User: The target is a CBS domain-containing protein from Archaeoglobi.

Target sequence: MRVEEIMNKRVEFVGPDITVLEVIEKIVNKRIRVVVVRFKEGEYGVITIRDIVFKCLAKGADPEAMKAHEIASKPIIAVEKGTSLKDLISIMERSKISNVFVKEGDKIIGYVSLTEVIAGYLIGRLL

Starting nanobody, numbered sequentially: EVQLVESGGGLVQAGGSLRLSCVASGIDIDGYLMAWYRQPPGNERDWVATIAADVKQYADSVKGRFTVSRDNAKNTLYLQMNSLEPEDTATYYCWDHLADIWGQGTLVTVSS

Predicted structure:
Amino acid sequence: MRVEEIMNKRVEFVGPDITVLEVIEKIVNKRIRVVVVRFKEGEYGVITIRDIVFKCLAKGADPEAMKAHEIASKPIIAVEKGTSLKDLISIMERSKISNVFVKEGDKIIGYVSLTEVIAGYLIGRLL
Amino acid sequence: EVQLVESGGGLVQAGGSLRLSCVASGIDIDGYLMAWYRQPPGNERDWVATIAADVKQYADSVKGRFTVSRDNAKNTLYLQMNSLEPEDTATYYCWDHLADIWGQGTLVTVSS
């Protein structure tokens, strides 16, 4: 089973200087769980719902004043399309990370969290 | 208690090579997400390379010239820098994701 068969394809890209409020609006309106922040030199970061709650709202910061780059987690790790689920799980376990992105060339096309991993396990049992 | 110490910087002519080392203490870095960053004189700190397990990622400007690696037995992260250019002149820092700590940096100067 390959990572692109189970990945979450709902990926939204933003610049580093949009506000956290704009990120919240994208998450809620598009019903997504993360946004990807583009930085220079091909660097990417990620903003999760957890980042918004704990790095902005819990600290009493103003999401209209705070910028995406201030709460983004970086760097992110991306594997090529065609990577096996087994290899992806090994990367997660060894690197102590729970989100791995999927790329095709220079383009991020999705991500795999622990949720996608366990759903993929069930799919694999049915095939 | 957790420390990262960079070394291996120095003066090198354009086209030359250097290998930077980052020795970790207080943590076992086997498989961990770690990165190299650099700060050119008078500029912001820029991403250079990332390693996580066997996955390696590079900034556009260093692809094909730089290689990140680690030696788990020595608890050391490396940056092999080949075909150095004057634009590579910077203080180079290593960073560990789990501990969220930086080293003090090592200066690389590339003369034309």
């Amino acid at each position: 089973m390959r990572v692109e068969e189970i990945m979450n394809k709902r990926v939204e890209f933003v610049g580093p200087d949009i506000t956290v409020l704009e990120v919240i609006e994208k998450i809620v309106n598009k019903r997504i769980r993360v946004v990807v922040v583009r930085f220079k030199e091909g660097e990417y970061g990620v903003i999760t719902i957890r980042d918004i709650v704990f790095k902005c709202l819990a600290k009493g910061a103003d999401p209209e004043a705070m910028k995406a780059h201030e709460i983004a987690s970086k760097p992110i790790i991306a594997v090529e399309k065609g990577t096996s689920l087994k290899d992806l799980i090994s990367i997660m376990e060894r690197s102590k990370i729970s989100n791995v992105f999927v790329k095709e060339g220079d383009k991020i096309i999705g991500y795999v969290s622990l949720t996608e991993v366990i759903a993929g396990y069930l799919i694999g049992r049915l095939l | 208690e957790v420390q990262l110490v960079e070394s291996g910087g120095g003066l090198v002519q354009a086209g030359g090579s250097l290998r930077l080392s980052c020795v970790a203490s207080g943590i076992d870095i086997d498989g961990y997400l770690m990165a190299w960053y650099r700060q050119p004189p008078g500029n912001e700190r820029d991403w250079v390379a990332t390693i996580a397990a066997d996955v390696k990622q590079y900034a556009d400007s260093v692809k094909g010239r730089f290689t990140v690696s680690r030696d788990n037995a020595k608890n050391t992260l490396y940056l092999q820098m080949n075909s150095l250019e004057p634009e590579d002149t910077a203080t180079y820092y290593c960073w560990d994701h789990l501990a969220d700590i930086w080293g003090q940096g090592t200066l690389v100067t590339v003369s034309s």

Expert: All structures here are computed, and so is every judgment of whether an edit strengthens, weakens or preserves binding.

User: The first trial is A53V. In the binder's CDR2, Ala53 rests against the target's Ile91 and Arg94, and its backbone hydrogen-bonds to Ser95. What happens?

Expert: Computed binding goes down sharply, and no reliable pose emerges. Branched valine may be hard to accommodate beside the target's helix in this particular design.

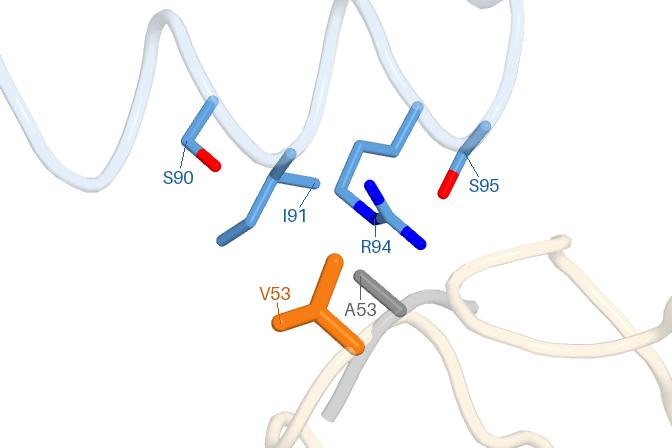
A53V beside target Ile91, Arg94 and Ser95, with the old side chain gray, the new one orange and the target blue. Here and below, any dashes link polar atoms that lie close in one sampled model; some don't hold up in repeat predictions, and the text doesn't count them.

User: What about Y32D with H97R? Tyr32 in CDR1 lies against target Lys96, while His97 in CDR3 grazes Lys96 and Ile97.

Expert: The pair comes out ahead in the prediction and becomes the current lead. Asp32 forms a salt bridge with Lys96, Arg97 stays peripheral, and binder Leu98 now meets Lys96 too. Charge pairing plausibly helps, though neither edit is tested alone.

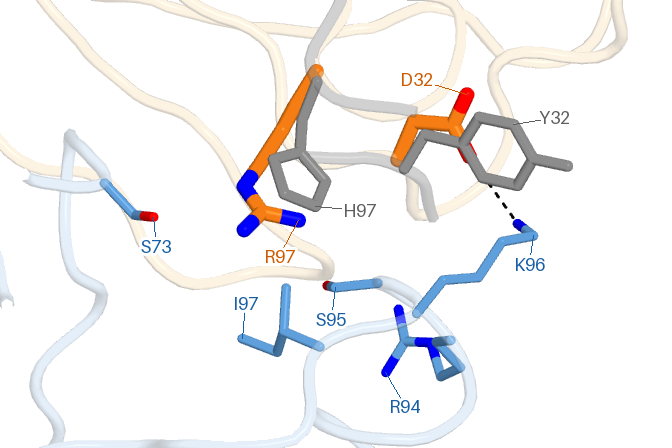
Y32D and H97R near target Ser73, Lys96 and Ile97.

User: And A53V on this lead, where alanine still contacts target Ile91, Arg94 and Ser95?

Expert: Computed binding is about level, so alanine stays. Valine touches Ile91 and Arg94 but lacks the Ser95 hydrogen bond. Binder Asp32 and Asp54 lose their salt bridges, while binder Lys63 pairs with target Asp106 and Arg97 hydrogen-bonds to Lys96's backbone. These changes may cancel out.

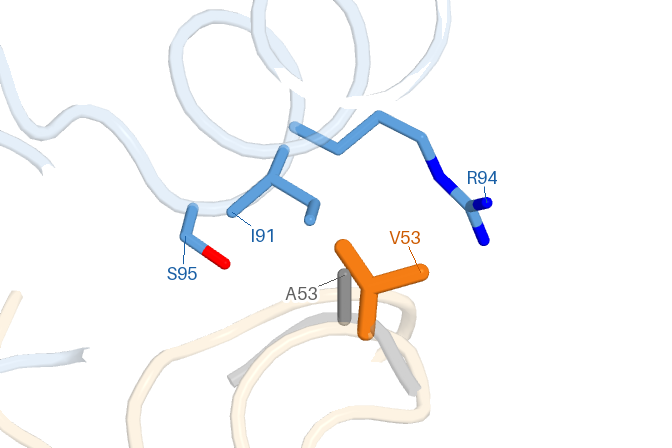
A53V with target Ile91, Arg94 and Ser95.

User: Next is D32E with A59G. Asp32 pairs with target Lys96, and Ala59 in CDR2 sits against target Glu41.

Expert: This is a much poorer predicted binder, and both edits are dropped. Glu32 only brushes Arg94 and Lys96, Gly59 has no lasting contact, and binder Asp60 and Ser61 lose hydrogen bonds to Glu41. The longer acid may fit badly, or flexible glycine may loosen that stretch.

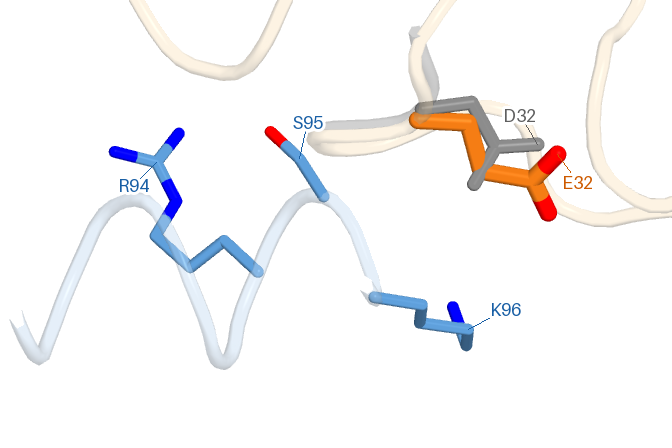
D32E near target Arg94, Ser95 and Lys96.

User: How does T50N fare? Thr50 in CDR2 touches target Pro75.

Expert: Computed binding goes up, making this the current lead. Asn50 still touches Pro75, and binder Gly31 and Ala53 lose their backbone hydrogen bonds to Ser95. The contacts don't explain the gain.

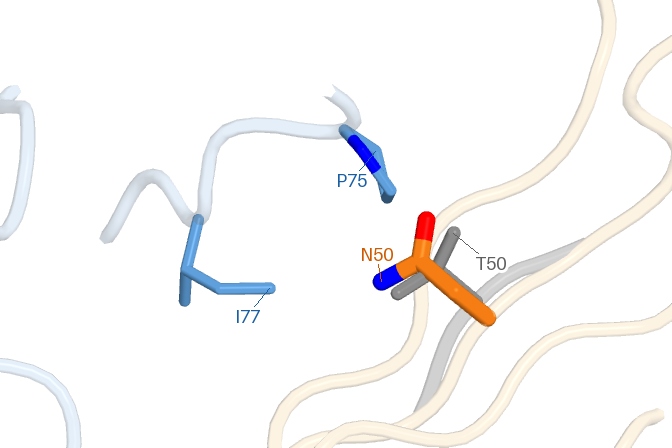
T50N beside target Pro75 and Ile77.

User: Now A52W with R97M. Ala52 in CDR2 lies against target Ile77, and Arg97 skims target Ser73.

Expert: The variant falls far behind in the prediction, with no dependable pose, so the lead stands. Tryptophan may be too bulky for alanine's spot, but removing the arginine could also matter.

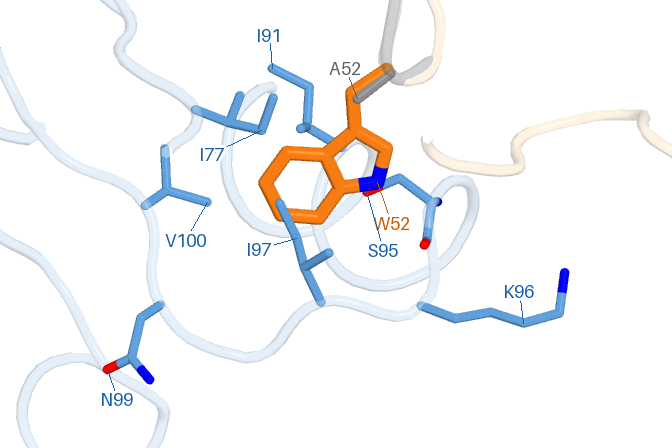
A52W overlaid on the earlier design's pose, near target Ile77, Ile91 and Ile97.

User: What does A53V do with Asn50 present? Ala53 now contacts just Ile91 and Arg94 on the target.

Expert: Predicted binding hardly moves, and the edit is not kept. Valine touches the same residues. Binder Gly31 regains its hydrogen bond to Ser95, possibly offsetting the salt bridges that Asp32 and Asp54 lose.

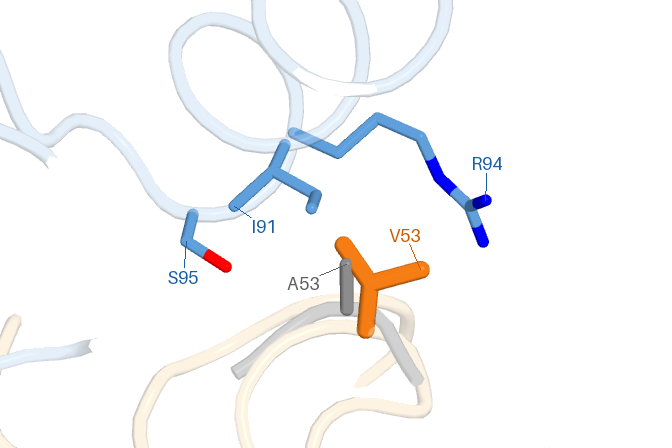
A53V next to target Ile91, Arg94 and Ser95.

User: Consider L33K, N50A and A52G together. Leu33 in CDR1 covers target Pro75 and Ile77, Asn50 touches Pro75, and Ala52 touches Ile77.

Expert: Computed binding drops steeply and the pose is uncertain, so none is retained. Putting a charge on this nonpolar patch while trimming nearby side chains probably spoils the fit, although the blame can't be divided.

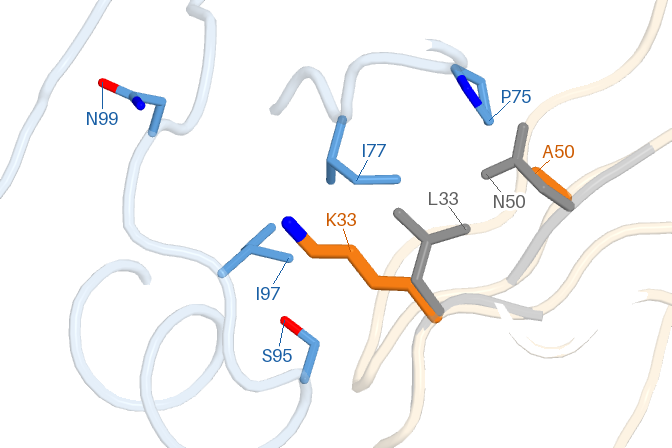
L33K and N50A overlaid on the earlier design's pose, near target Pro75 and Ile77.

User: What about A53Q with V55I? Ala53 meets target Ile91 and Arg94, and Val55, also in CDR2, meets Ile77 and Ile91.

Expert: They make a far poorer predicted binder and are discarded. Gln53 adds hydrogen bonds to Ser90 and Ile91's backbone, its own backbone bonds to Ser95, and Ile55 reaches Val79. However, binder Leu33 leaves Pro75, and framework Tyr37 and Asp46 lose target Glu43 and Lys40, respectively. The larger side chains may shift the binder, gaining locally at a cost elsewhere.

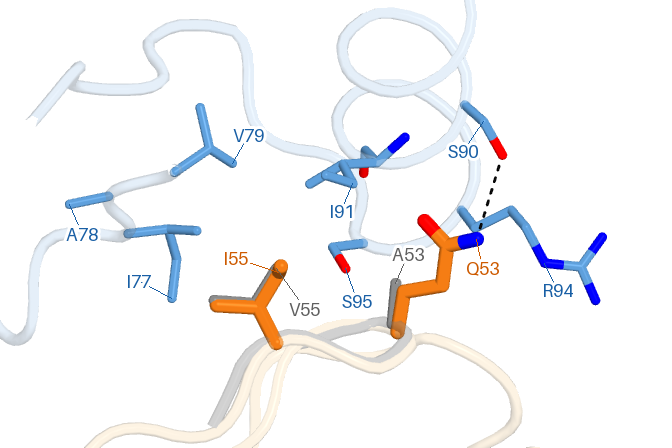
A53Q and V55I among target Ile77, Val79, Ser90, Ile91 and Arg94.

User: Then L33K with Y58N? Leu33 sits on target Pro75 and Ile77, while Tyr58 in CDR2 only grazes target Glu41.

Expert: This lands well behind in the prediction, without a trustworthy pose, and the lead is unchanged. Burying lysine's charge against nonpolar residues is the likelier problem, though Y58N may contribute.

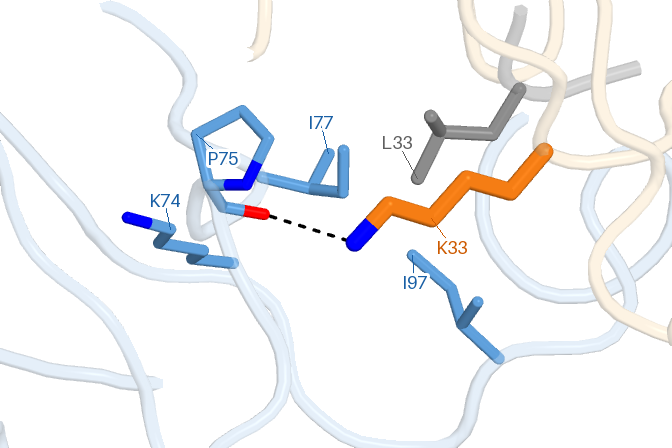
L33K near target Lys74, Pro75, Ile77 and Ile97.

User: Take D32L with L33F. Asp32 has its salt bridge to target Lys96, and Leu33 its contacts with Pro75 and Ile77.

Expert: Computed binding goes down heavily, so both are set aside. Leu32 touches Lys96 without pairing charges, and Phe33 extends to Ile97. Binder Tyr37 switches from Glu43 to Lys74's backbone, Ala59 slips off Glu41, and Asp60 loses its hydrogen bond there. The ring may be nudging the binder out of position, but its effect isn't isolated.

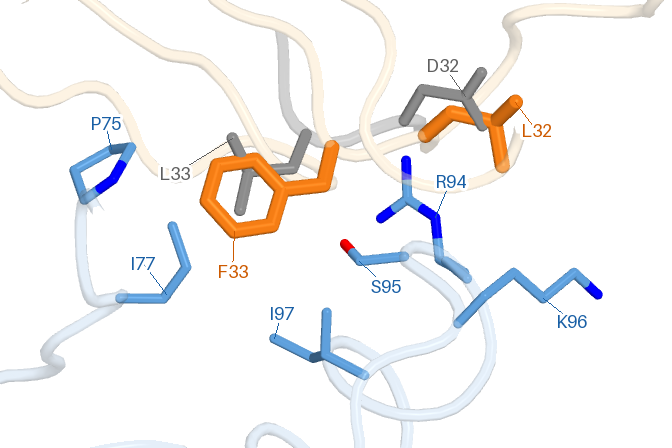
D32L and L33F beside target Pro75, Ile77, Lys96 and Ile97.

User: How about R97K alone? Arg97 makes only glancing contact with target Ser73.

Expert: Despite keeping the charge, it is a much poorer predicted binder, and arginine stays. Lys97 has no persistent target contact. Binder Tyr37 loses Glu43, and Ala59 and Asp60 lose contacts with Glu41. Arginine may support the pose indirectly, since its own contact can't explain so large an effect.

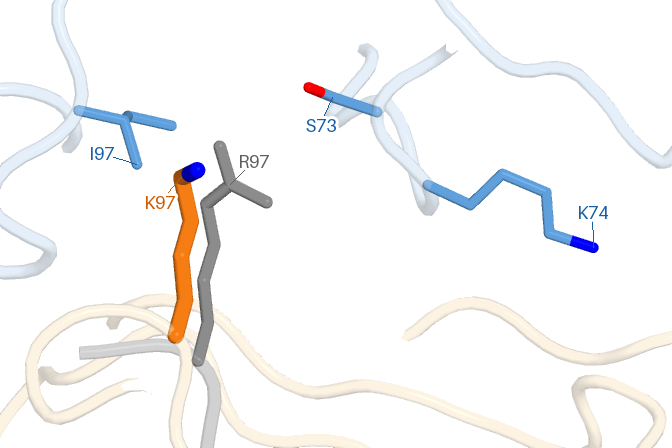
R97K near target Ser73, Lys74 and Ile97.

User: And L33Y, replacing the leucine against target Pro75 and Ile77?

Expert: Tyrosine comes out far behind in the prediction, with no convincing pose, so leucine remains. A rigid ring with a polar tip probably fits this patch poorly.

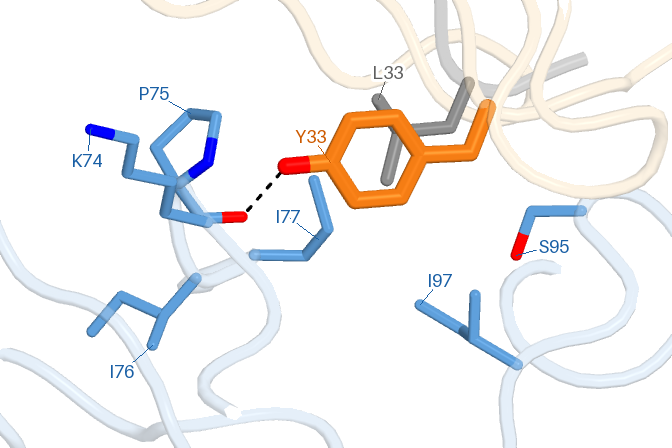
L33Y beside target Pro75, Ile77 and Ile97.

User: What does L33P do to that same contact with target Pro75 and Ile77?

Expert: Computed binding goes down a long way, and the lead holds. Pro33 touches Ser95 instead. Binder Tyr37 and Trp47 lose Glu43, while Asp46 leaves Lys40 and approaches the like-charged Glu43. Proline likely lacks leucine's reach and may reshape CDR1.

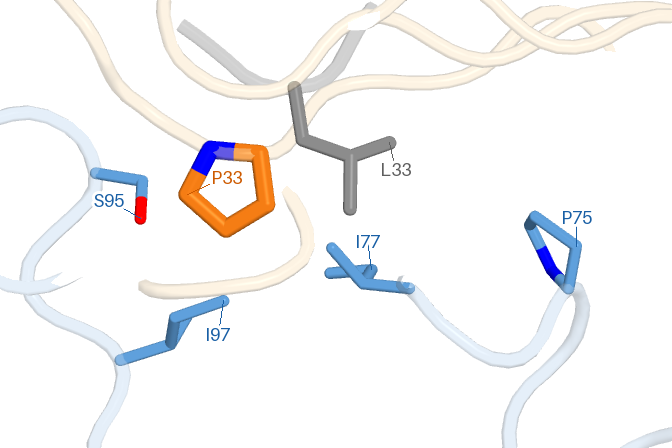
L33P near target Pro75, Ile77 and Ser95.

User: Next come A53V, A59K and L98D. Ala53 touches target Ile91 and Arg94, Ala59 touches Glu41, and Leu98 in CDR3 touches Lys96.

Expert: Together they give a better predicted binder, now the current lead. Lys59 forms a salt bridge with Glu41, and Asp98 lies against Lys96 without forming one. Val53 keeps alanine's contacts and, like binder Gly31, hydrogen-bonds through its backbone to Ser95. Binder Asp46 and Asp54 lose their salt bridges, Tyr37 loses Glu43, and Asp46 ends up near that acid. Since valine alone gave no gain, the charge changes may be responsible, but neither is isolated.

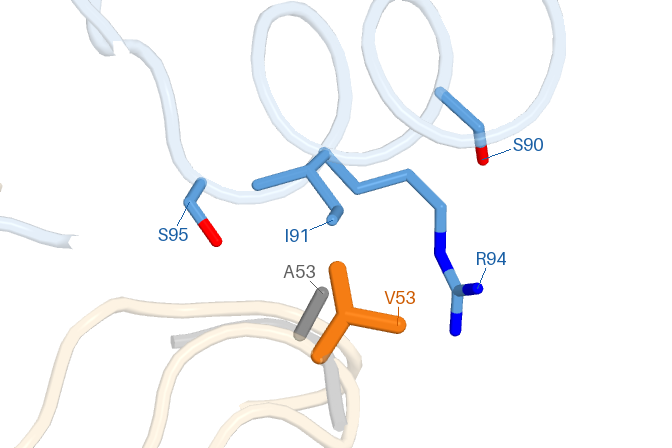
A53V with target Ser90, Ile91, Arg94 and Ser95.

User: What about Y58H? Tyr58 only brushes target Glu41.

Expert: Computed binding is essentially unchanged, so tyrosine stays. His58 makes no consistent target contact, suggesting that this position contributes little directly.

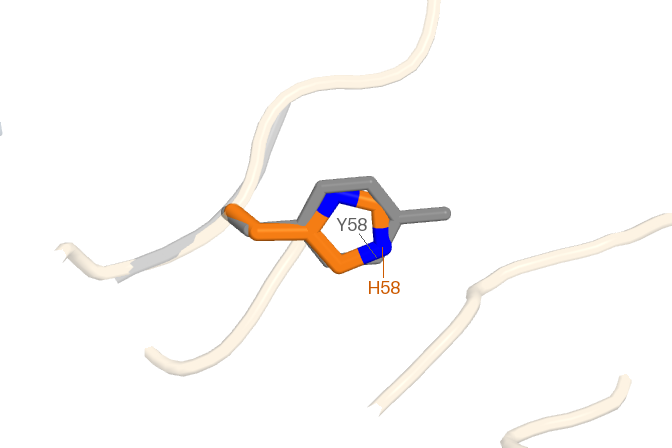
Y58H, with no target residue close enough to be drawn.

User: Which design is best overall, and what does this target want?

Expert: The best carries Y32D, T50N, A53V, A59K, H97R and L98D. It comes out far ahead of the start in the prediction, with a confidently modelled interface.

Final sequence: EVQLVESGGGLVQAGGSLRLSCVASGIDIDGDLMAWYRQPPGNERDWVANIAVDVKQYKDSVKGRFTVSRDNAKNTLYLQMNSLEPEDTATYYCWDRDADIWGQGTLVTVSS

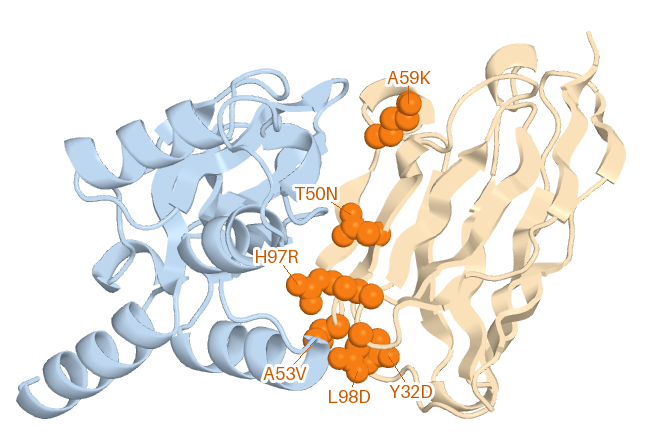
The final complex, with the target pale blue, the binder pale orange and the changed side chains as orange spheres.

The predictions favor compact, mostly nonpolar side chains over target Pro75 and Ile77, supplied by binder Leu33, Ala52 and Val55. Asn50 is preferred to threonine beside them, and Gln57 hydrogen-bonds to the target backbone at Ile76 and Ala78. Against target Ile91 and Arg94, position 53 takes alanine or, depending on the other residues, valine.

Around this center, the favored designs match charges: binder Asp30 with Arg94, Asp32 and Asp98 near Lys96, and Lys59 with Glu41, which Asp60 and Ser61 also hold through hydrogen bonds. Position 97 prefers arginine to lysine despite its minimal contact.

The predictions argue against aromatic residues, lysine or proline at binder position 33. More tentatively, because they come with other edits, they disfavor tryptophan at 52, glutamine at 53 and glycine at 59. Extra local contacts are no assurance of better predicted binding when the rest of the interface shifts.